The surface this nanobody covers is built mostly of β-strands, with aromatic and aliphatic side chains set among basic ones and a few loop residues nearby. It belongs to a DUF4912 domain-containing protein from unclassified Elusimicrobiota.

Target sequence: MPELSKPLPPEDKLVLLPKNPGTFFVFWQFSAGRSEAFLTASFAPEVELRIAYSDDKSHAAAHKAAWQSGRAYLPVPERGGNCEVALYALRNGVWEKLLESNQAAAPVRAGAEADRAYASMEFHKRVQGGTV

Starting nanobody: EVQLVESGGGLVQPGRSLTLSCAASGFDVKDNAMGWYRQAPGKQRELVAAIFGENTDYADSVKGRFTISRDNAKNSIYLQMNSLRPEDTALYYCAALDQKKGGLYWGQGTQVTVSS

The predicted pose of the binder on its target:
């Protein structure tokens, strides 16, 4: 009998999206090799999503999740501005950075959005990977 | 150049259905996170639905009524909106993240008005 082809394995990715002014939404997925490391307990099953401010890379917050969840809601840090997220996993007592996200900032109200969107188009061209 | 062009908005009666489309250019929709956001007058913009790979997520207020989907051949995403309510009235934006280039891009929005 012909053997059905397997789907291609997913790539390692971490995606940060603004959900609302107070909340980021994240997706992540692991390659087959990274998933195997969790399945064989090479990495501990609980990962850390660490939020940093994009301008100075300072730590803003951390959030724990099961490696299989593939999604989480993260609070927008109070300072505001562009943020980025990294996913860390623990192996042999050492936290290793496995994934890095894009930058994102929270969405704004319609009136404020119009003003910021105009300013963003004029001053925050794609070179910086700006959001909103 | 990344572009997102929304279409399919309009005036509909409560209980009816509407399909929004977002045609993307400058990147492949299969490789990037995309979503639909909405903003009603005087309210905060909120994520309605998002898609990345095989994963989807929805706002609680639309679960069971709205479905996001992707057509890789047309390089487009869609939002099927069923059982529309007046509170779904908003400007709906397509959004995309090009993770390779870095950056979040927005369409200009398409108006959905649900009214008798």
């Amino acid at each position: 009998m012909p053997e059905l082809s397997k789907p291609l394995p997913p790539e390692d990715k971490l995606v940060l999206l603004p959900k609302n002014p107070g909340t980021f939404f994240v997706f992540w997925q692991f390659s087959a090799g990274r998933s195997e490391a969790f399945l064989t307990a090479s990495f501990a099953p609980e990962v850390e999503l660490r939020i940093a401010y994009s301008d100075d890379k300072s730590h803003a917050a951390a959030h724990k999740a099961a490696w299989q969840s593939g999604r989480a809601y993260l609070p927008v840090p109070e300072r505001g501005g562009n943020c980025e997220v990294a996913l860390y996993a623990l192996r042999n007592g050492v936290w290793e950075k496995l994934l890095e996200s894009n930058q994102a900032a929270a969405p704004v109200r319609a009136g404020a959005e119009a003003d910021r969107a105009y300013a963003s188009m004029e001053f925050h061209k794609r070179v910086q990977g700006g959001t909103v | 150049e990344v572009q997102l062009v929304e279409s399919g908005g309009g005036l509909v009666q409560p209980g009816r259905s509407l399909t929004l489309s977002c045609a993307a250019s400058g990147f492949d929709v299969k490789d990037n996170a995309m979503g639909w956001y909405r903003q009603a007058p005087g309210k905060q913009r909120e994520l309605v639905a998002a898609i990345f790979g095989e994963n989807t997520d929805y706002a609680d207020s639309v679960k069971g009524r709205f479905t996001i989907s992707r057509d890789n051949a047309k390089n487009s995403i869609y939002l099927q909106m069923n059982s529309l309510r007046p509170e779904d009235t908003a400007l709906y934006y397509c959004a995309a993240l090009d993770q390779k280039k870095g950056g979040l891009y927005w369409g200009q929005g398409t108006q959905v008005t649900v009214s008798s």

Every structure and effect on binding described here is a computed estimate, presumably reasonable but never measured.

At the start, the binder's CDR2 lies over target Phe25, Phe27 and Arg71, its framework meets target Pro18, Lys19 and Pro21, and its CDR3 reaches target Val15, Leu17 and Asn102. Each trial mutates the best design so far, called the reference. The modelled pose generally shifts between variants, so explanations are inferences.

Trial 1 makes G103V in CDR3, where the glycine has no stable contact with the target. The result is a predicted gain, and the variant becomes the reference. Valine finds no stable partner either, so contacts do not explain the gain, though it may stiffen the loop.

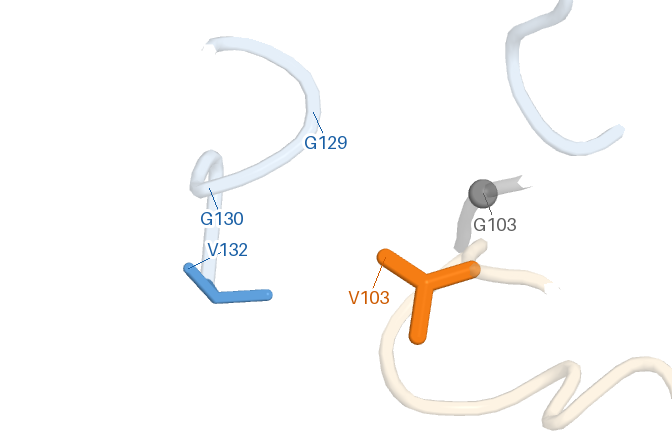
G103V, with the old residue in gray, the new one in orange, and target Gly129, Gly130 and Val132 in blue. In every panel, a dashed line is a polar contact in that particular model; the discussion ignores those that don't recur across predictions.

Trial 2, F52K, replaces a CDR2 phenylalanine that rests against target Lys13, Val15, Phe27 and Gln29. The calculation strongly disfavors it and yields no reliable pose. Plausibly, lysine both gives up the ring's packing and brings a positive charge toward target Lys13.

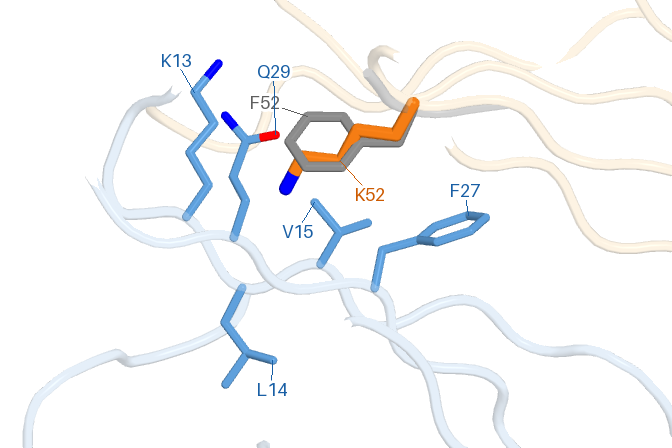
F52K laid onto the earlier design's pose, with target Lys13, Val15, Phe27 and Gln29.

In trial 3, L97Y enlarges a CDR3 leucine that touches target Val15 and Asn102. A predicted loss follows. Tyrosine meets the same residues, so its extra bulk gains no new partner and may fit less comfortably.

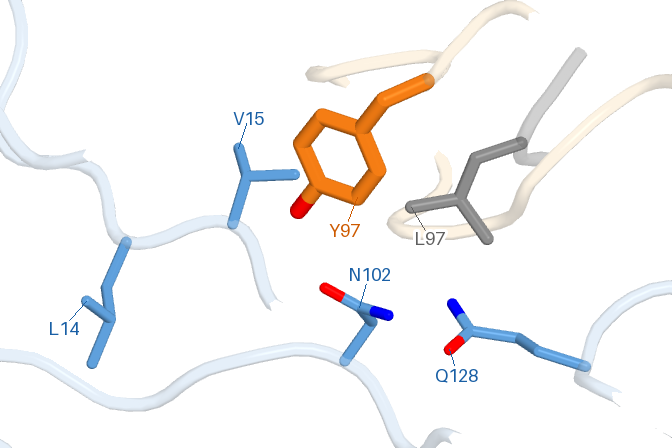
L97Y beside target Leu14, Val15, Asn102 and Gln128.

Trial 4 combines F52W+Y58L in CDR2. Binder Phe52 covers target Lys13, Val15, Phe27 and Gln29, while binder Tyr58 only grazes target Lys19. The calculation favors the pair, and both mutations are carried forward. Trp52 lies against target Phe25 and Phe27, Leu58 brushes target Tyr73, and binder Asp57 stops packing against that tyrosine. The larger ring may suit the target's aromatic patch, but neither mutation is tested alone.

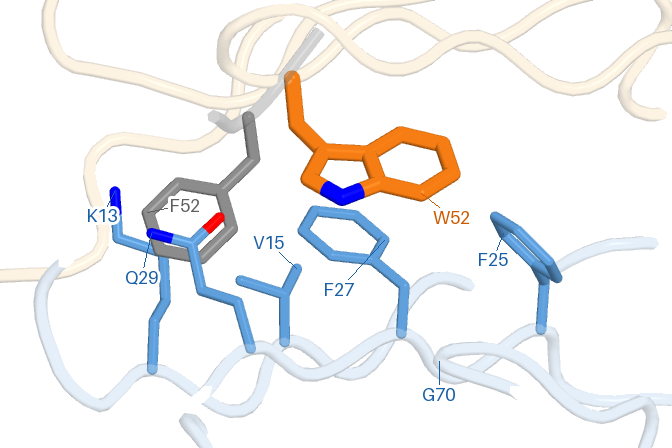
F52W among target Lys13, Val15, Phe25, Phe27 and Gln29.

Trial 5 applies W52Y to the tryptophan now lying on target Phe25 and Phe27. It is disfavored by the calculation. Tyrosine retains only Phe27, and binder Leu97 loses target Val15, suggesting less complete nonpolar packing in this pose.

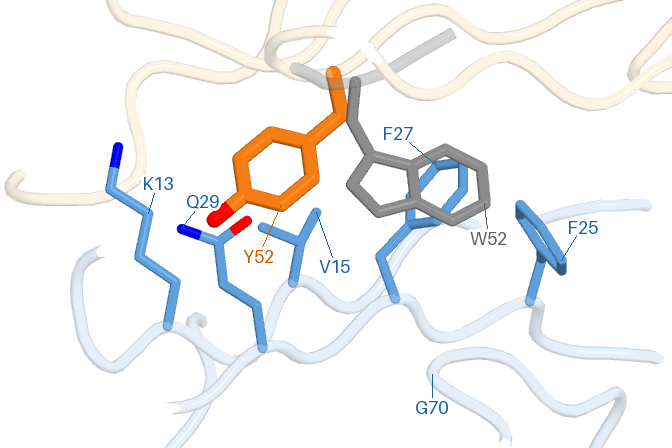
W52Y with target Lys13, Val15, Phe25, Phe27 and Gln29.

Trial 6 makes G102S at a CDR3 glycine that lightly touches target Asn102. This brings a predicted gain, and serine joins the reference. It sits against target Gln103 and hydrogen-bonds to its backbone. Binder Gln99 also gains contact with target Asn102, although binder Leu97 loses target Val15. The small hydroxyl side chain probably helps fasten CDR3 to this target loop.

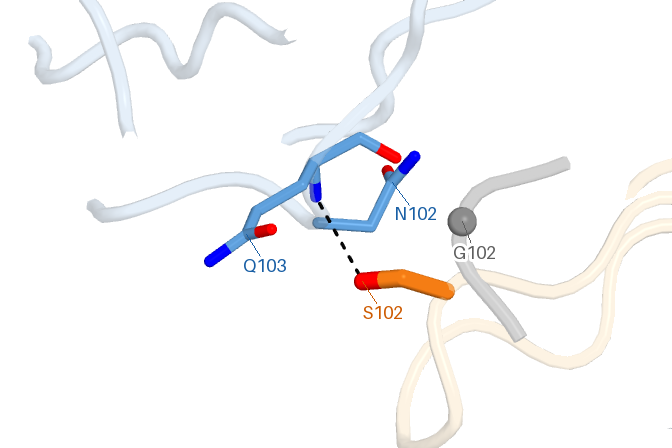
G102S beside target Asn102 and Gln103.

Trial 7, S102D, puts a carboxylate in place of the serine bonded to the backbone of target Gln103. The calculation disfavors it. Aspartate keeps that bond and leans on target Asn102, so the bond alone is not enough. Stripping water from a charge with no salt-bridge partner may be the cost.

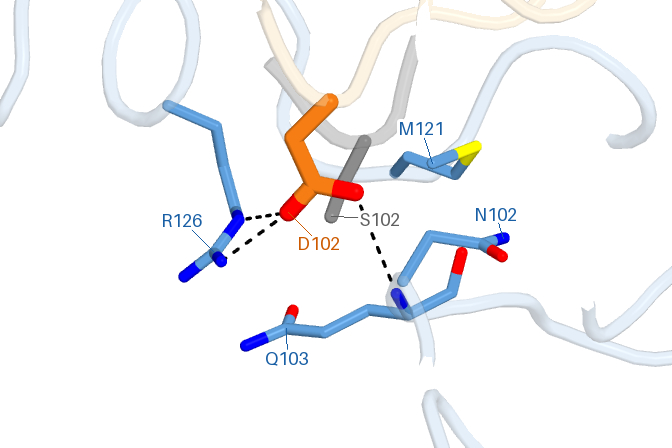
S102D near target Asn102, Gln103, Met121 and Arg126, with the old binder laid onto the new pose.

In trial 8, E54T shortens a CDR2 glutamate that lies against target Pro7. The prediction is essentially unchanged, and the reference keeps glutamate. Threonine makes no lasting contact, which suggests that touching Pro7 contributes little.

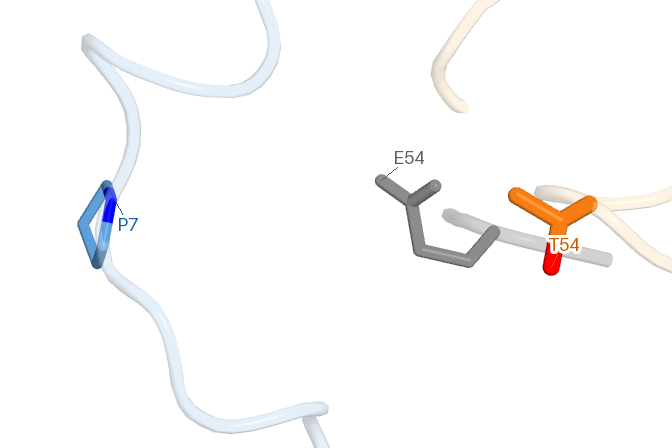
E54T and target Pro7.

Trial 9 is W52R+Y105T. Binder Trp52 rests on target Phe25 and Phe27, whereas Tyr105 in CDR3 has no consistent contact in the reference. The predicted loss is large. Arg52 forms a salt bridge with target Glu11 and touches target Phe27 and Lys13, bringing its charge close to that lysine's. Binder Asn55 gains Phe27, and Thr105 remains unengaged. Repulsion and poorer aromatic packing would agree with F52K, though Y105T may share the blame.

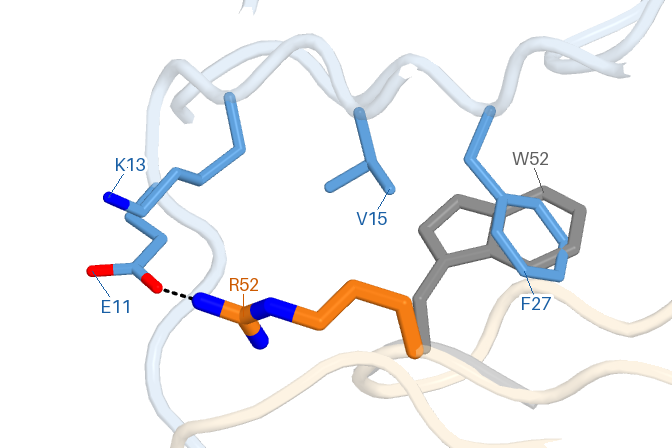
W52R near target Glu11, Lys13, Val15 and Phe27, with the old binder laid onto the new pose.

Trial 10 repeats W52Y, now with binder Ser102 present, again replacing the ring on target Phe25 and Phe27. This time the calculation finds little difference, and tryptophan stays. Tyrosine reaches target Lys13, Val15, Phe27 and Gln29, while binder Asn55 picks up Phe27. This broader coverage may explain the contrast with trial 5: a mutation's effect can depend on the design around it.

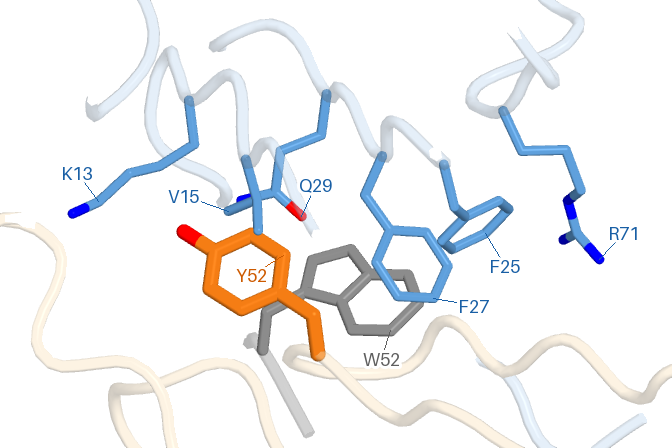
W52Y among target Lys13, Val15, Phe25, Phe27, Gln29 and Arg71.

Trial 11, W52N+S102Q, changes both the ring on target Phe25 and Phe27 and the serine on target Gln103. Together they give a predicted loss. Asn52 hydrogen-bonds to target Lys13 and touches Phe27, which binder Ala50 and Asn55 now also meet. Gln102 keeps the backbone bond and contacts target Asn102 and Gln103. Losing the ring is a likely cost, but the two effects cannot be separated.

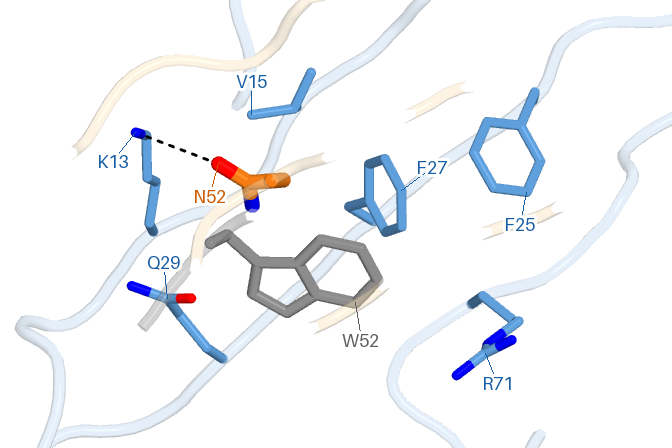
W52N with target Lys13, Val15, Phe25 and Phe27.

Trial 12, S102T, adds a methyl group to the serine that bonds to target Gln103. The calculation disfavors it heavily. Threonine scarcely reaches Gln103, and the bond is gone. Binder Gln99 loses both its hydrogen bond to the backbone of target Leu14 and its contact with target Asn102, while binder Asp57 gains target Phe27. Branching so near the backbone may unseat CDR3.

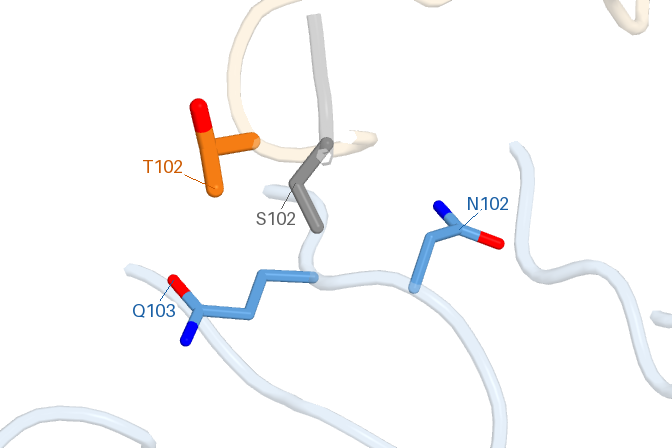
S102T beside target Asn102 and Gln103.

In trial 13, L97G removes the side chain lying against target Leu17 and Asn102. A large predicted loss results. Glycine only skims target Val15 and Asn102, binder Gln99 leaves Asn102, and binder Ser102 loses its hydrogen bond. Leucine appears to support its loop neighbors as well as filling space itself.

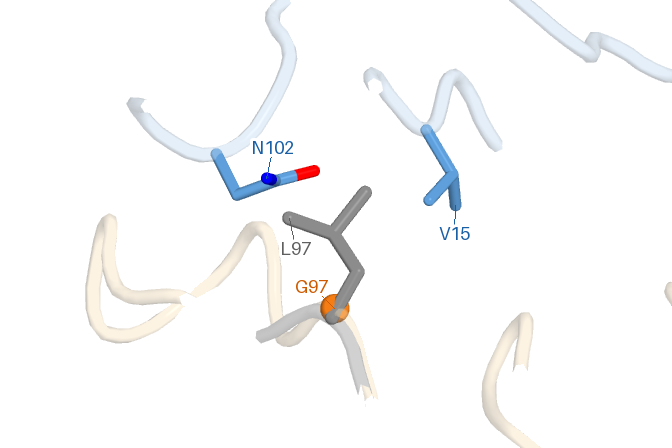
L97G near target Val15 and Asn102, with the old binder laid onto the new pose.

Trial 14 makes S102F, exchanging the serine on target Gln103 for an aromatic residue. It is strongly disfavored by the calculation. The ring settles against target Ser101 and Asn102 without the backbone bond. Binder Leu97 regains target Val15, and binder Gln99 trades target Asn102 for Lys13. The new packing apparently cannot replace a small polar anchor.

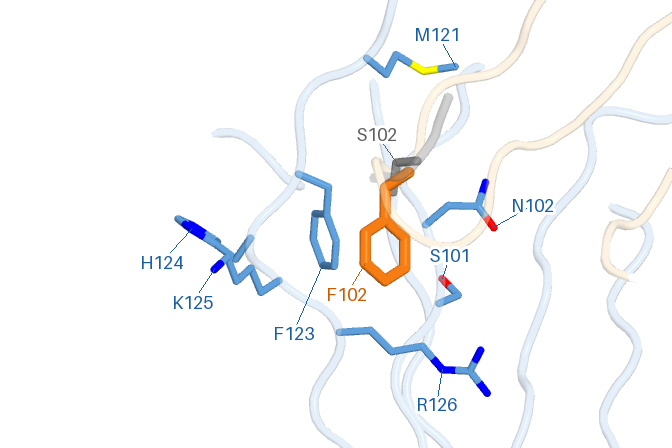
S102F among target Ser101, Asn102, Met121, Phe123 and Arg126.

Trial 15, A59W, enlarges a CDR2 alanine that just reaches target Lys19. The predicted effect is neutral, so alanine is retained. Tryptophan spreads over target Lys19, Phe25 and Tyr73 and hydrogen-bonds to the tyrosine. However, binder Leu47 loses Phe25 and binder Asp57 loses its bond to Tyr73, so the new contacts seem to displace existing ones.

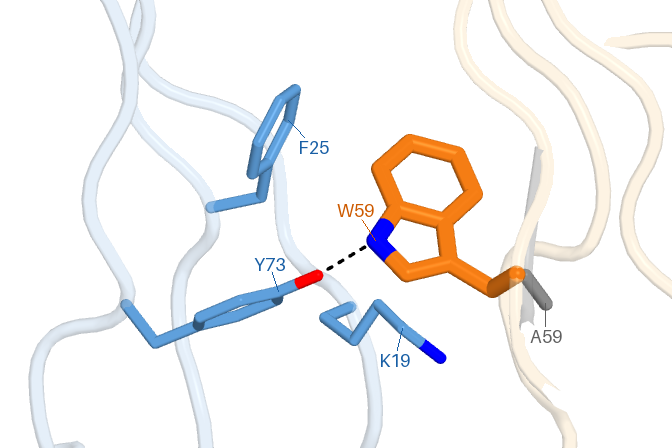
A59W near target Lys19, Phe25 and Tyr73, with the old binder laid onto the new pose.

Trial 16 pairs W52F+D57P. Binder Trp52 covers target Phe25 and Phe27. Binder Asp57 lies against target Phe25 and Arg71, forming a salt bridge with the arginine and a hydrogen bond with target Tyr73. The outcome is a predicted loss. Phe52 returns to target Lys13, Val15, Phe27 and Gln29, while proline keeps the aspartate's packing but neither polar interaction. Either mutation could contribute.

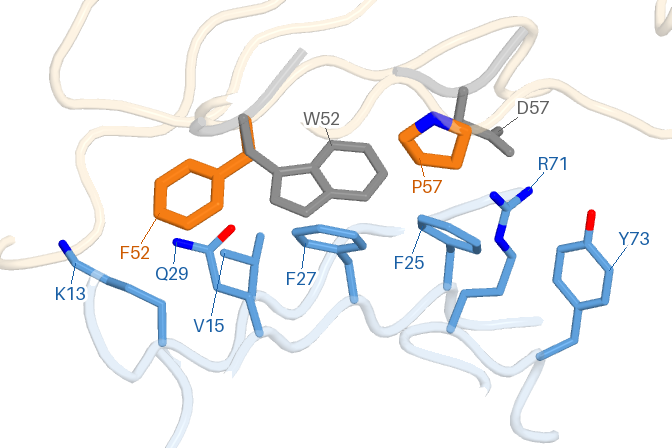
W52F+D57P with target Lys13, Phe25, Phe27, Arg71 and Tyr73.

Trial 17 makes D57P alone, replacing the aspartate that engages target Phe25, Arg71 and Tyr73. The calculation disfavors this too. Proline touches target Phe25 and Phe27, and binder Ala50 gains Phe27, but this seemingly fails to repay the lost salt bridge and hydrogen bond. Proline may also strain the backbone.

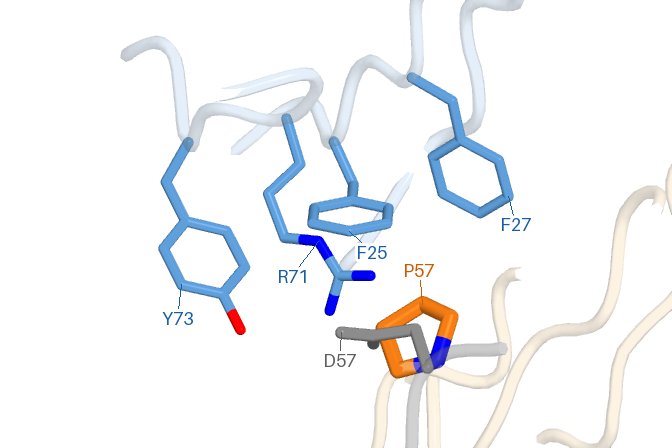
D57P beside target Phe25, Phe27, Arg71 and Tyr73.

The best design of the series is the reference from trial 6, carrying F52W+Y58L+G102S+G103V. It shows a large predicted gain over the start, and its interface is modelled with confidence.

Final sequence: EVQLVESGGGLVQPGRSLTLSCAASGFDVKDNAMGWYRQAPGKQRELVAAIWGENTDLADSVKGRFTISRDNAKNSIYLQMNSLRPEDTALYYCAALDQKKSVLYWGQGTQVTVSS

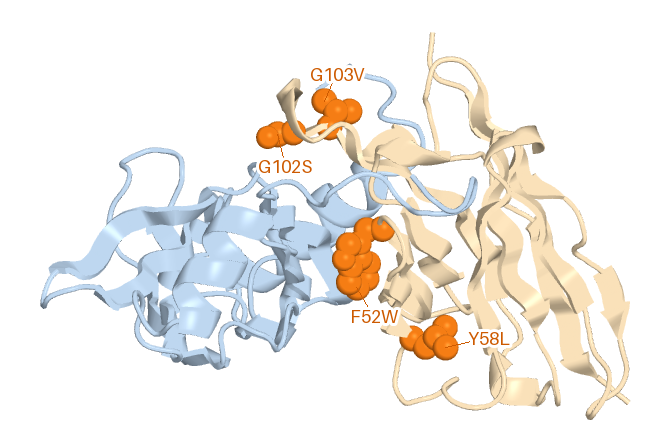
The whole final complex, with the target in pale blue, the binder in pale orange, and side chains that differ from the start as orange spheres.

Against this target, the predictions favor an aromatic residue at binder position 52, over target Phe27. Tryptophan also reaches target Phe25, though tyrosine matches it in one setting. They favor aspartate at binder position 57 to meet target Arg71 and Tyr73. In CDR3 they prefer leucine at 97 to either glycine or tyrosine, serine at 102 to bond with the backbone of target Gln103, and valine over glycine at 103 for reasons the contacts leave open. Hydrogen bonds from binder Asp31, Tyr37, Leu47, Thr56 and Gln99 appear in both the starting and final models, but these positions are untested.

The calculations argue against a positive charge at binder position 52, near target Lys13, against proline at 57, and against an acidic, β-branched or bulky side chain at 102. Binder positions 54 and 59 tolerate the mutations tried without a predicted gain, and new contacts seem to offer little when they displace those of a neighbor.